# Interface changes in an antibody Fv against a Psychrobacter MerR-type protein

The starting design was an antibody Fv modelled against an HTH merR-type domain-containing protein from Psychrobacter. All structures and effects on binding here were computed, not measured.

Target sequence: MNIKELTETVGLSRDTIRFYEREGLISSPSRKSNGYRDYDNRIVEQLNMIIMAKELGFTLKEIRELTELLYSNNLTQSQMGEKLLEKTSKLKLRF

Starting design: VH: EVQLLESGGGLVQPGGSLRLSCAASGFTISLFSMSWVRQAPGKGLEWVSTISQAFGLMYDAESVKGRFTISRDNSKNTLYLQMNSLRAEDTAVYYCAKGIVRMSGGRIRYYMDPWGQGTLVTVSS VL: QSALTQPRSVSGSPGQSVTISCTGTRSDIGEDASISWYQQHPGKAPKVIIYDNSERASGVPDRFSGSKSGNTASLTISGLQAEDEADYYCSARGLFGSLFGGGTKVTVL

The predicted pose of the binder on its target:
């Protein structure tokens, strides 16, 4: 998908997405044959993880540490989710 | 276009089980928060269960906790609700809904758009 | 399960304005909560009309407006039309779940 479709899919601005790319929190997109960036579902998943971690009250530093564990280690998304919940007190998001 | 179609509703006896399906088209279901919301005849909307867009986190309303299980099959692009130990008060139209995320002012906002047409579950002797 | 309190009904004549309140606790609808409003016509699925307290969903006429102050959100329908006759639900939505108000029936006289 292109950058416009990505912003609509994840609900983030272009500047925010590019900031996360510069910070190494998401993978760099591949290029299509026409030279435009081609964002795949893996990048969407990475952005969704950042969004949820921020909602749980994590700082960007903490998010970087967690994503490094996820991307370089064999933790599943489910296993990472359990660790996130263990480290947070009950959040203001009750349900 | 984005569409959601619920199925699997019907008549079931108290204590019985039923599995609802919500077939999604026009988007990849695993990339979005997905919810079940129900509406008893003549009553208001009641949130039932949500599966998150990341980490596979599942949350249930207190009224259904331990009895209902939300899940999805990404290969079929389908959301499920497994309903066990059904009671008369579970009688409702069950909707699935796609979660929409918007970030504004550094805060994350959610709403549900679109909703499916719903499927009727009747729990009666 | 009506943690968010709405009036049961409101009515108005065509062209008038009606306002629906939605009140809850600080934890449910307070300072940081993002409130959405859903419209439901008889026999139809709900449809979002307002999200994030005041933002209109795509295709929603500008006669629909939302606001939130303190622990109360409000939906105002100005220039009331016959097609606005429906049930309206407020909702407080977090990442992990939602609360709905009890619903308000809008009657156009």
């Amino acid at each position: 998908m292109n950058i416009k479709e990505l912003t609509e899919t994840v609900g983030l601005s272009r500047d925010t997405i590019r900031f996360y790319e510069r910070e190494g929190l998401i993978s760099s997109p591949s290029r299509k044959s026409n030279g435009y960036r081609d964002y795949d579902n893996r990048i969407v998943e990475q952005l969704n993880m950042i969004i949820m971690a921020k909602e749980l009250g994590f700082t960007l530093k903490e998010i970087r540490e967690l994503t490094e564990l996820l991307y370089s280690n064999n933790l599943t998304q489910s296993q990472m989710g359990e660790k996130l919940l263990e480290k947070t007190s009950k959040l203001k998001l009750r349900f | 276009e984005v569409q959601l179609l619920e199925s699997g509703g019907g008549l079931v006896q108290p204590g019985g089980s039923l599995r609802l399906s919500c077939a999604a088209s026009g988007f990849t279901i695993s990339l979005f928060s997905m919810s079940w919301v129900r509406q008893a005849p003549g009553k208001g909307l009641e949130w039932v269960s949500t599966i998150s867009q990341a980490f596979g986190l599942m949350y249930d309303a207190e009224s259904v906790k331990g009895r209902f299980t939300i899940s999805r099959d990404n290969s079929k692009n389908t959301l499920y609700l497994q309903m066990n130990s059904l009671r008369a008060e579970d009688t409702a139209v069950y909707y699935c809904a796609k979660g929409i995320v918007r970030m504004s002012g550094g805060r994350i906002r959610y709403y549900m758009d679109p909703w499916g047409q719903g499927t009727l579950v009747t729990v009666s002797s | 399960q009506s943690a968010l309190t709405q009036p049961r009904s409101v009515s108005g004549s065509p062209g008038q304005s009606v306002t629906i309140s939605c009140t809850g606790t600080r934890s449910d609808i307070g300072e940081d909560a993002s409130i959405s409003w859903y419209q439901q016509h008889p026999g139809k699925a709900p449809k979002v009309i307002i999200y994030d307290n005041s933002e209109r969903a795509s295709g929603v006429p500008d006669r629909f407006s939302g606001s939130k102050s303190g622990n109360t959100a409000s939906l105002t329908i100005s220039g009331l039309q016959a097609e606005d006759e429906a049930d309206y639900y407020c909702s407080a939505r977090g990442l992990f779940g939602s609360l709905f108000g009890g619903g308000t029936k809008v009657t156009v006289l």

Numbering runs sequentially along each chain, without an antibody numbering scheme. CDR-H2 lay along target N48, M49 and M52 and reached the helix carrying Q77 to L85. CDR-H1 met target T9 and N41 to N48, while CDR-H3 touched E8, G11, L12, I51 and E55. CDR-L3 contacted target M52, E55, L93 and F95. Each mutant was built on and compared with the reference, the best design up to that point.

## Light-chain L95->I

Light-chain L95, in CDR-L3, packed against target E55 and L93. With isoleucine there, the Fv was predicted to bind no differently. The new side chain only grazed target K92 and R94, suggesting that leucine's particular contacts mattered little.

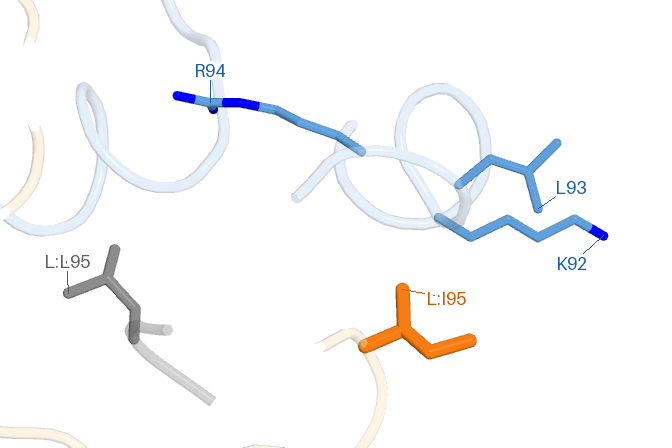
Light-chain L95->I near target K92, L93 and R94, with the old binder laid onto the new pose (old side chain gray, new one orange, target residues blue). The close-ups each come from a single predicted structure, whose polar contacts are dashed; a bond that most other predictions lack is treated as absent in the text.

## Heavy-chain F32->L

Heavy-chain F32, in CDR-H1, rested on target T9. The computed effect of leucine on binding was strongly negative, and the mutant could not be placed reliably on the target. The ring may have supported the loop's shape as well as covering T9.

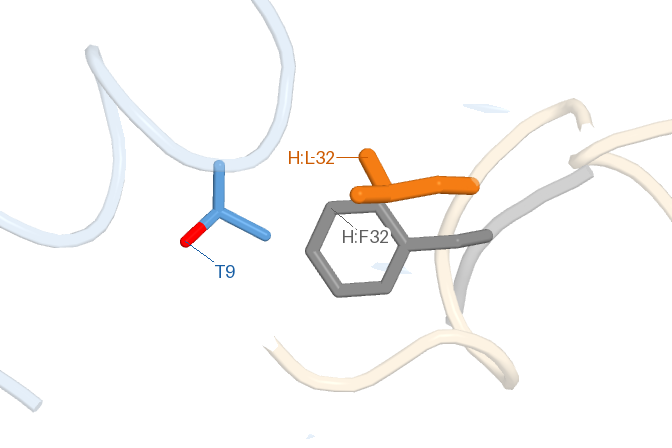
Heavy-chain F32->L with target T9.

## Light-chain L99->F

Light-chain L99, in CDR-L3, lay against target F95. Phenylalanine seemed to leave predicted affinity intact. It found no lasting contact, and heavy-chain F32 lost touch with target T9. That contact was apparently dispensable, hinting that the F32 ring had a structural role.

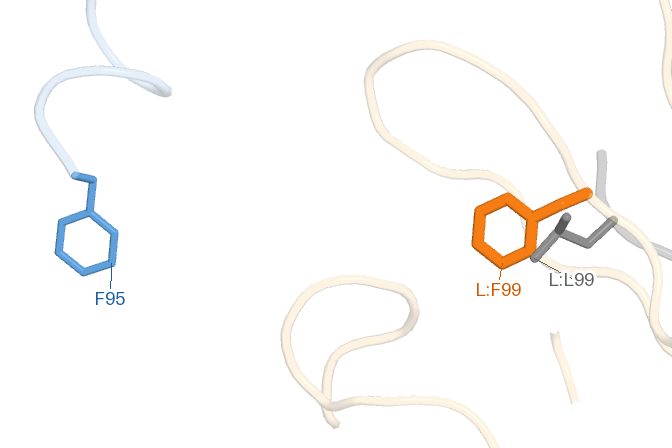
Light-chain L99->F with target F95.

## Heavy-chain F55->V

Heavy-chain F55, in CDR-H2, nestled among target M49, M52, Q77, M80, G81 and L84, with a backbone hydrogen bond to Q77. Valine made the mutant far inferior to the reference in predicted binding. No dependable pose emerged, probably because valine was too short to fill this largely hydrophobic pocket between helices.

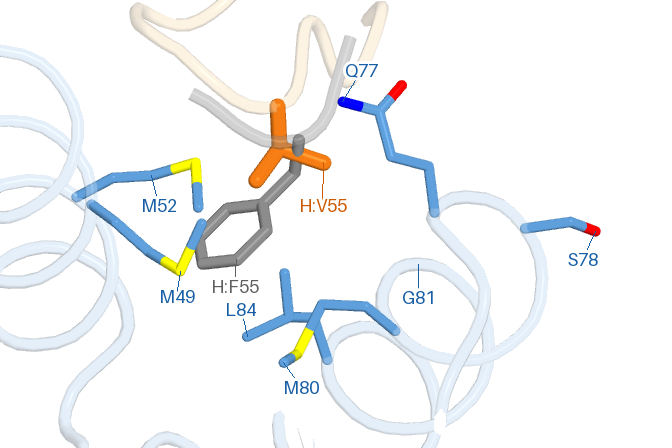
Heavy-chain F55->V with target M49, M52, Q77, M80, G81 and L84.

## Heavy-chain L31->M + heavy-chain Y59->R + light-chain L95->I

Heavy-chain L31, in CDR-H1, touched target N41, V44 and E45 and made a backbone hydrogen bond to N48. Heavy-chain Y59, in CDR-H2, brushed target L85 and F95, and light-chain L95 met target E55 and L93. The mutant was predicted to bind much worse, and its position was uncertain. Since L95->I alone had been neutral, the heavy-chain changes were the likelier cause, though neither was isolated.

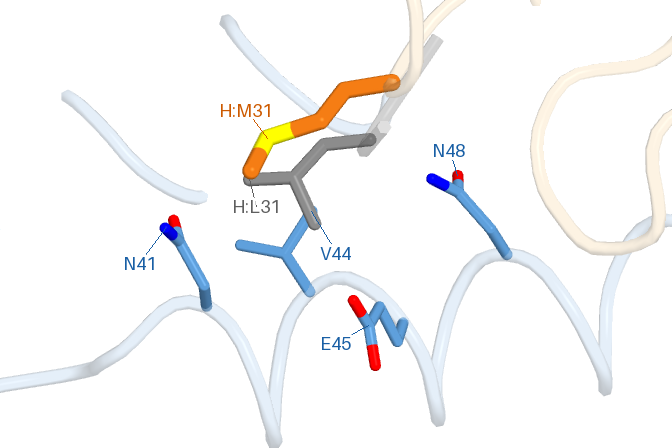
Heavy-chain L31->M with target N41, V44, E45 and N48.

## Light-chain G94->N

Light-chain G94, in CDR-L3, had no persistent target contact. The modelled effect of asparagine was positive, and the mutant became the reference. Asparagine made no persistent contact either, so direct interactions did not explain the gain. Replacing a flexible glycine may have steadied the loop.

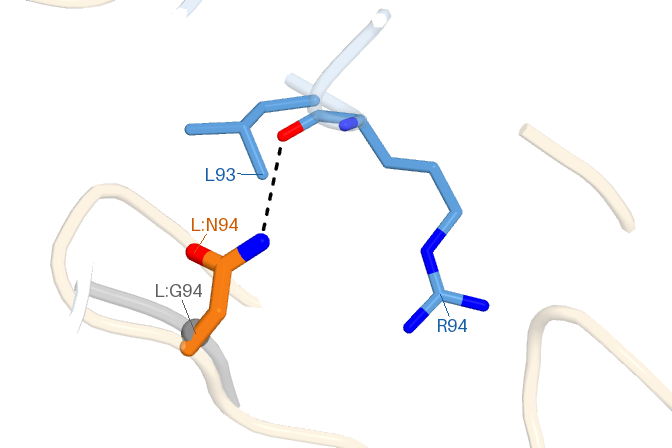
Light-chain G94->N with target L93 and R94.

## Heavy-chain L31->Y + heavy-chain G56->D + light-chain I29->V

Heavy-chain L31 sat against target N41, V44 and E45, with its backbone bond to N48. Heavy-chain G56, in CDR-H2, and light-chain I29, in CDR-L1, had no regular target partners. Together the changes seemed to enhance predicted affinity greatly, and all were carried forward.

Heavy-chain Y31 packed against target T9, N41 and V44, kept the N48 bond and added a hydrogen bond to N41. Heavy-chain D56 touched target S78, while light-chain V29 stayed clear of the target. Light-chain R93 gained a salt bridge to target E55, and several contacts with target M52 lapsed. Tyrosine's ring and hydroxyl plausibly suited a partly polar patch, but no single change could be credited.

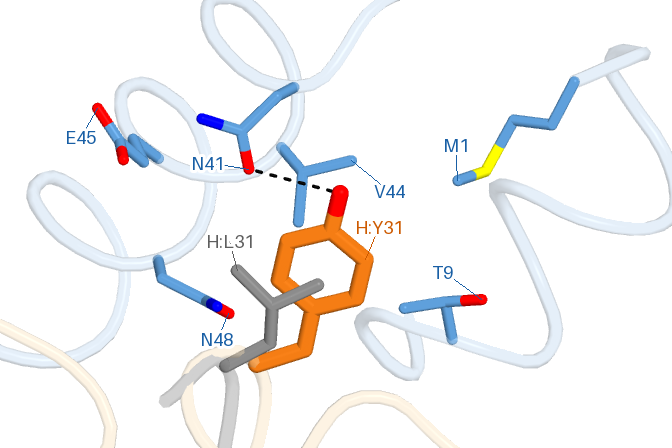
Heavy-chain L31->Y with target M1, T9, N41, V44, E45 and N48.

## Heavy-chain Y110->R

Heavy-chain Y110, in CDR-H3, made no sustained contact with the target. Arginine made the mutant superior in modelled binding, and it became the reference. It lay against target E55 and took over the salt bridge from light-chain R93. Heavy-chain Y31, Q53 and V101 also gained contacts with target M1, M52 and I51, respectively. A positive charge here was probably better placed to pair with the glutamate.

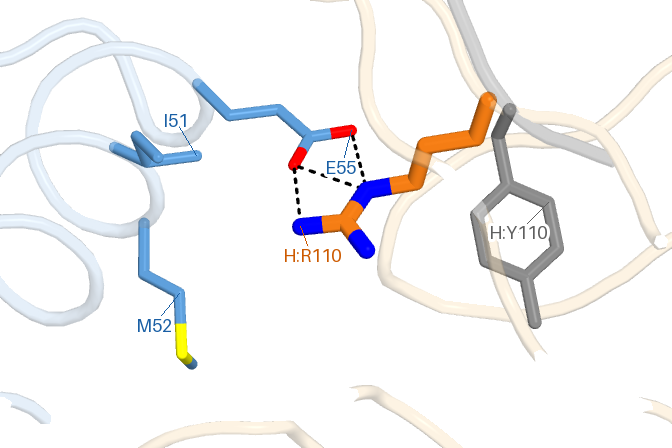
Heavy-chain Y110->R with target I51, M52 and E55.

## Heavy-chain L57->I

Heavy-chain L57, in CDR-H2, packed against target M52 and L85. With isoleucine, the Fv was expected to bind about as well. It traded target M52 for G81 and kept L85, so a similarly sized hydrophobic group apparently sufficed.

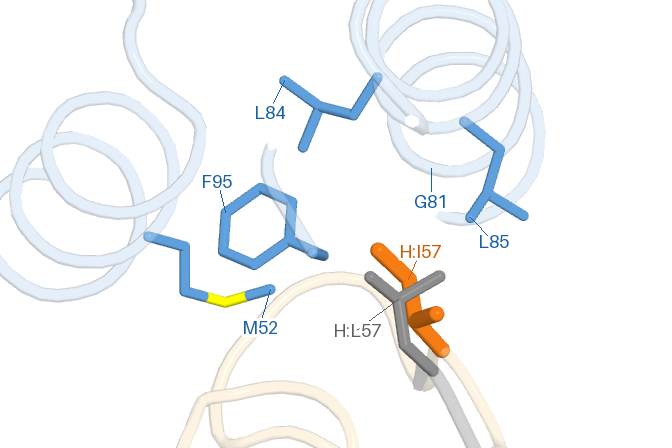
Heavy-chain L57->I with target M52, G81, L84 and L85.

## Heavy-chain Y59->S + heavy-chain I108->E + light-chain F96->Y

Heavy-chain Y59 had no stable target contact. Heavy-chain I108, in CDR-H3, covered target I51 and E55, and light-chain F96, in CDR-L3, touched target L56. The predicted effect was strongly negative, with no trustworthy pose. A glutamate beside nonpolar I51 and acidic E55 would be a poor match, but this mutant could not separate the changes.

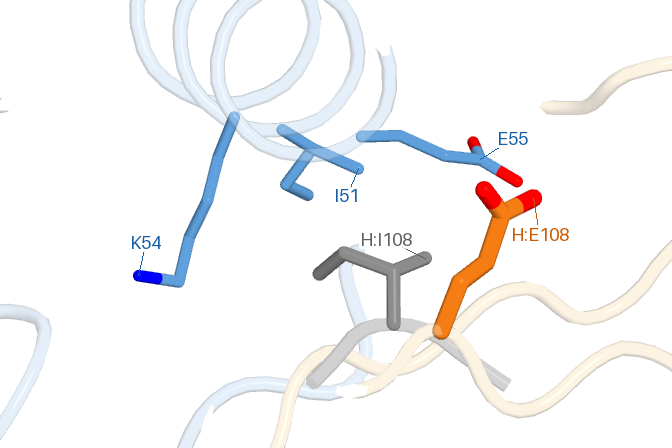
Heavy-chain I108->E near target I51, K54 and E55, with the mutant laid onto the earlier design's pose.

## Heavy-chain L57->S

Heavy-chain L57 bridged target M52 and L85. Serine seemed to diminish predicted affinity sharply. It only skimmed M52, and the hydrogen bonds from heavy-chain Y31 to target N41 and from heavy-chain F55 to target Q77 disappeared. A small polar side chain likely left the hydrophobic surface uncovered and loosened the wider fit.

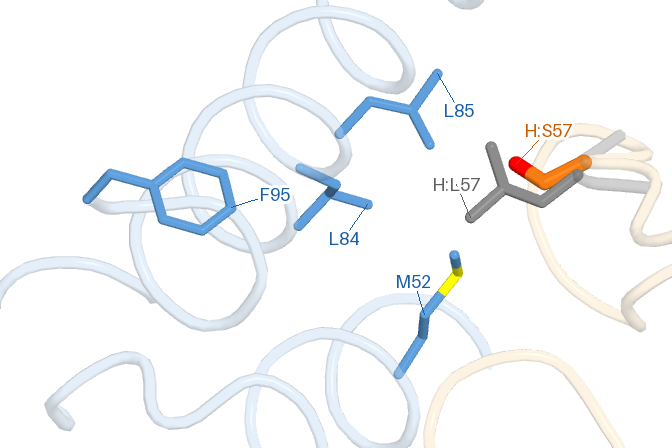
Heavy-chain L57->S with target M52, L84 and L85.

## Heavy-chain V101->Y

Heavy-chain V101, in CDR-H3, touched target I51. Tyrosine left the mutant on par with the reference in computed binding. It kept that contact, and heavy-chain Q53 gained a hydrogen bond to target N48, but heavy-chain M103 lost target T16 and K54. These shifts may have offset each other.

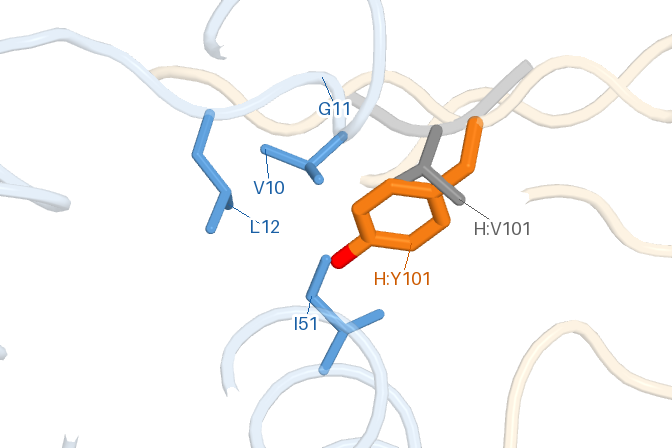
Heavy-chain V101->Y with target V10, G11, L12 and I51.

## Heavy-chain S52->F

Heavy-chain S52, in CDR-H2, lay against target M52. With phenylalanine, the Fv was predicted to bind much as before. The ring also met M52, while heavy-chain Q53 and light-chain L95 lost it, and heavy-chain D56 gained a hydrogen bond to target S78. The extra bulk seemed mainly to redistribute contacts.

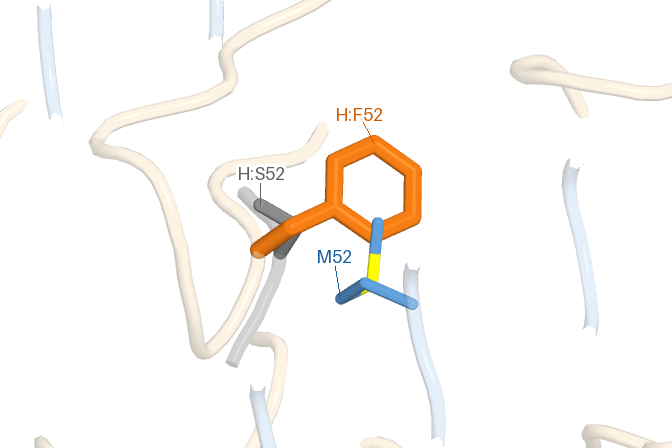
Heavy-chain S52->F with target M52.

## Heavy-chain L57->W

The leucine at heavy-chain 57 rested on target M52 and L85. The computed effect of tryptophan was neutral. It kept both contacts and extended to target L56, G81 and L84. With the isoleucine and serine results, this suggested that hydrophobic cover was needed but that size beyond leucine added little.

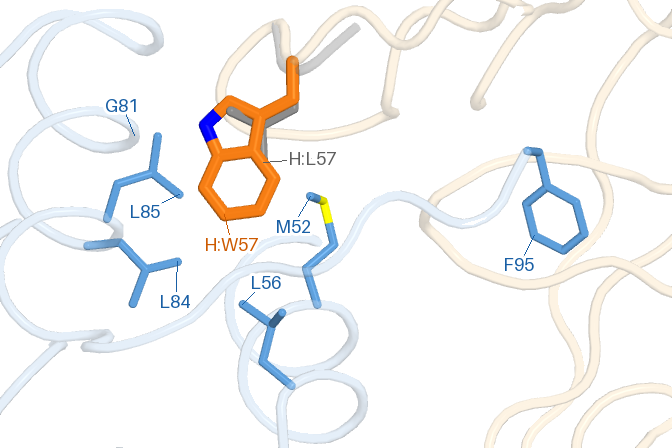
Heavy-chain L57->W with target M52, L56, G81, L84 and L85.

## Light-chain F96->Y

Light-chain F96 packed against target L56. Tyrosine seemed to preserve predicted affinity, although it left L56 and only brushed target F95. The contact was probably minor, and the loss in the earlier mutant containing F96->Y more likely involved heavy-chain Y59->S or I108->E.

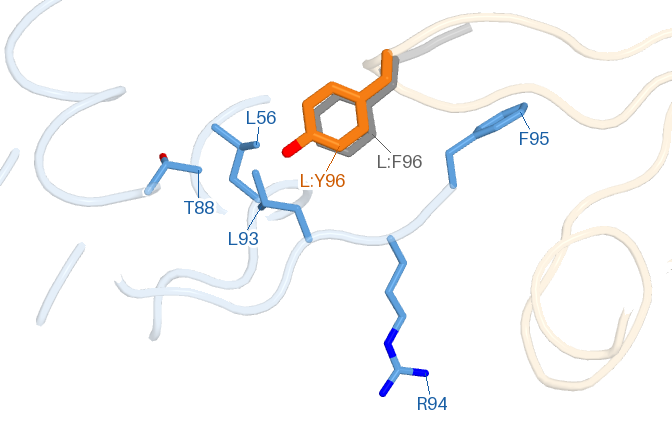
Light-chain F96->Y with target L56, T88 and F95.

## Heavy-chain Y31->L + heavy-chain A54->P + light-chain L95->I

Heavy-chain Y31 touched target M1, T9, N41 and V44, with hydrogen bonds to N41 and N48. Heavy-chain A54, in CDR-H2, met target N48 and M49. Light-chain L95 now lay on target M52 and L56, with a backbone hydrogen bond to E55. The mutant was inferior to the reference in predicted binding.

Heavy-chain L31 lost target M1 and both hydrogen bonds. Heavy-chain P54 reached target M52, but heavy-chain S52, Q53 and F55 all lost it. Light-chain I95 kept M52 and the E55 bond. The missing tyrosine, a proline-altered loop or both could have been responsible.

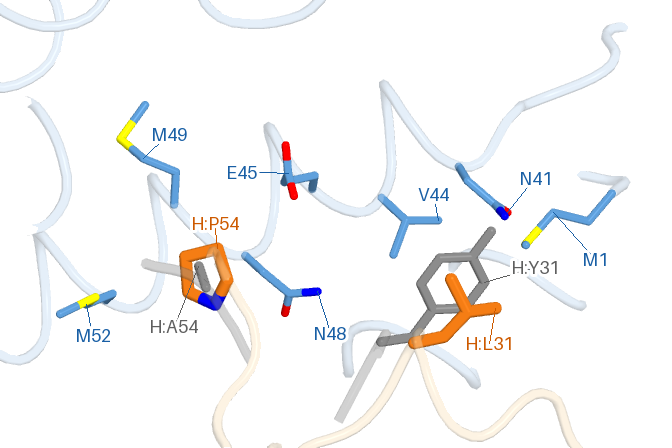
Heavy-chain Y31->L + A54->P with target M1, N41, V44, N48, M49 and M52.

## Light-chain F96->W

The phenylalanine at light-chain 96 leaned on target L56. With tryptophan, the Fv was modelled to bind equally well. The larger ring kept L56, while heavy-chain Y31 lost target M1. The position appeared indifferent to which aromatic residue filled it.

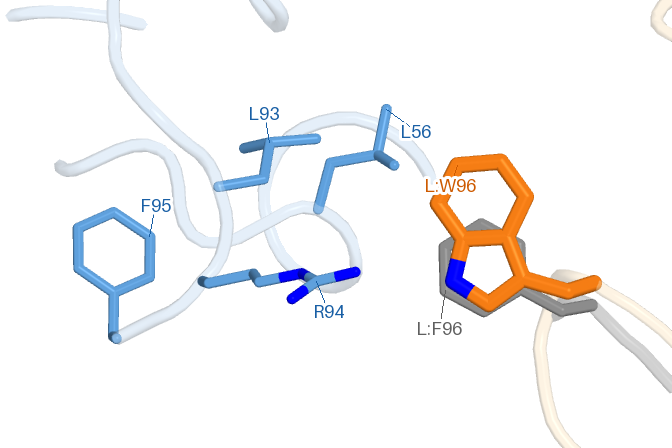
Light-chain F96->W with target L56, L93, R94 and F95.

## Heavy-chain S52->P + heavy-chain L57->P + heavy-chain Y59->R

In CDR-H2, heavy-chain S52 touched target M52, heavy-chain L57 touched target M52 and L85, and heavy-chain Y59 had no firm contact. The predicted effect was negative. Heavy-chain P52 only grazed target M52, P57 lost contact, and R59 brushed target L85 and T88. Heavy-chain A54 came away from target N48 and M49, and heavy-chain F55 lost its bond to target Q77. The prolines may have distorted the loop, although no change was isolated.

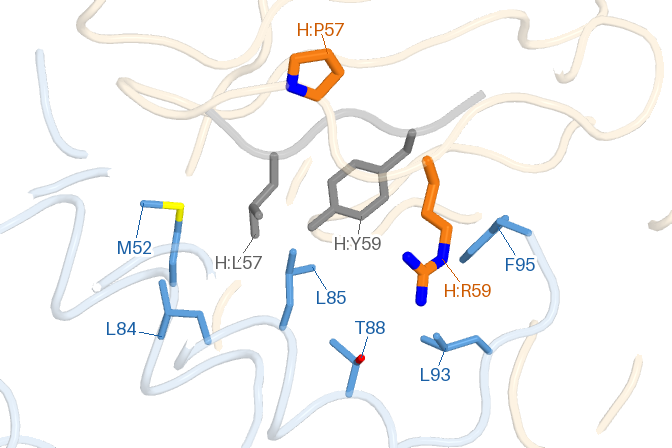
Heavy-chain L57->P + Y59->R with target M52, L84, L85 and T88.

## Final design and target preferences

The best design carried heavy-chain L31->Y + G56->D + Y110->R and light-chain I29->V + G94->N. It had a confidently modelled interface and was predicted to bind far better than the starting design.

Final design: VH: EVQLLESGGGLVQPGGSLRLSCAASGFTISYFSMSWVRQAPGKGLEWVSTISQAFDLMYDAESVKGRFTISRDNSKNTLYLQMNSLRAEDTAVYYCAKGIVRMSGGRIRRYMDPWGQGTLVTVSS VL: QSALTQPRSVSGSPGQSVTISCTGTRSDVGEDASISWYQQHPGKAPKVIIYDNSERASGVPDRFSGSKSGNTASLTISGLQAEDEADYYCSARNLFGSLFGGGTKVTVL

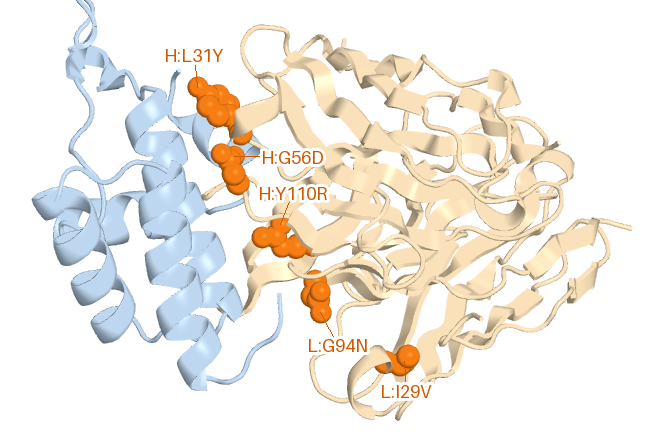
The final complex, with the target pale blue, the binder pale orange and side chains that differ from the start as orange spheres.

The predictions favored a hydrophobic core from CDR-H2: phenylalanine at heavy-chain 55 in the pocket of target M49, M52, M80, G81 and L84, and leucine, isoleucine or tryptophan at heavy-chain 57 over target L85. In CDR-H1 they favored heavy-chain F32 and, less certainly, Y31 hydrogen-bonded to target N41. In CDR-H3 they favored arginine at heavy-chain 110 facing target E55, with nonpolar I108 retained beside target I51. Asparagine was preferred to glycine at light-chain 94 despite making no direct contact.

The predictions argued against smaller side chains at heavy-chain 32 and 55 and serine at 57. Prolines in CDR-H2, glutamate at heavy-chain 108 and replacements of heavy-chain Y59 were also suspect, though seen only in combinations. Extra aromatic bulk at heavy-chain 52, 57 and 101 or light-chain 96 and 99 was tolerated but brought no predicted gain.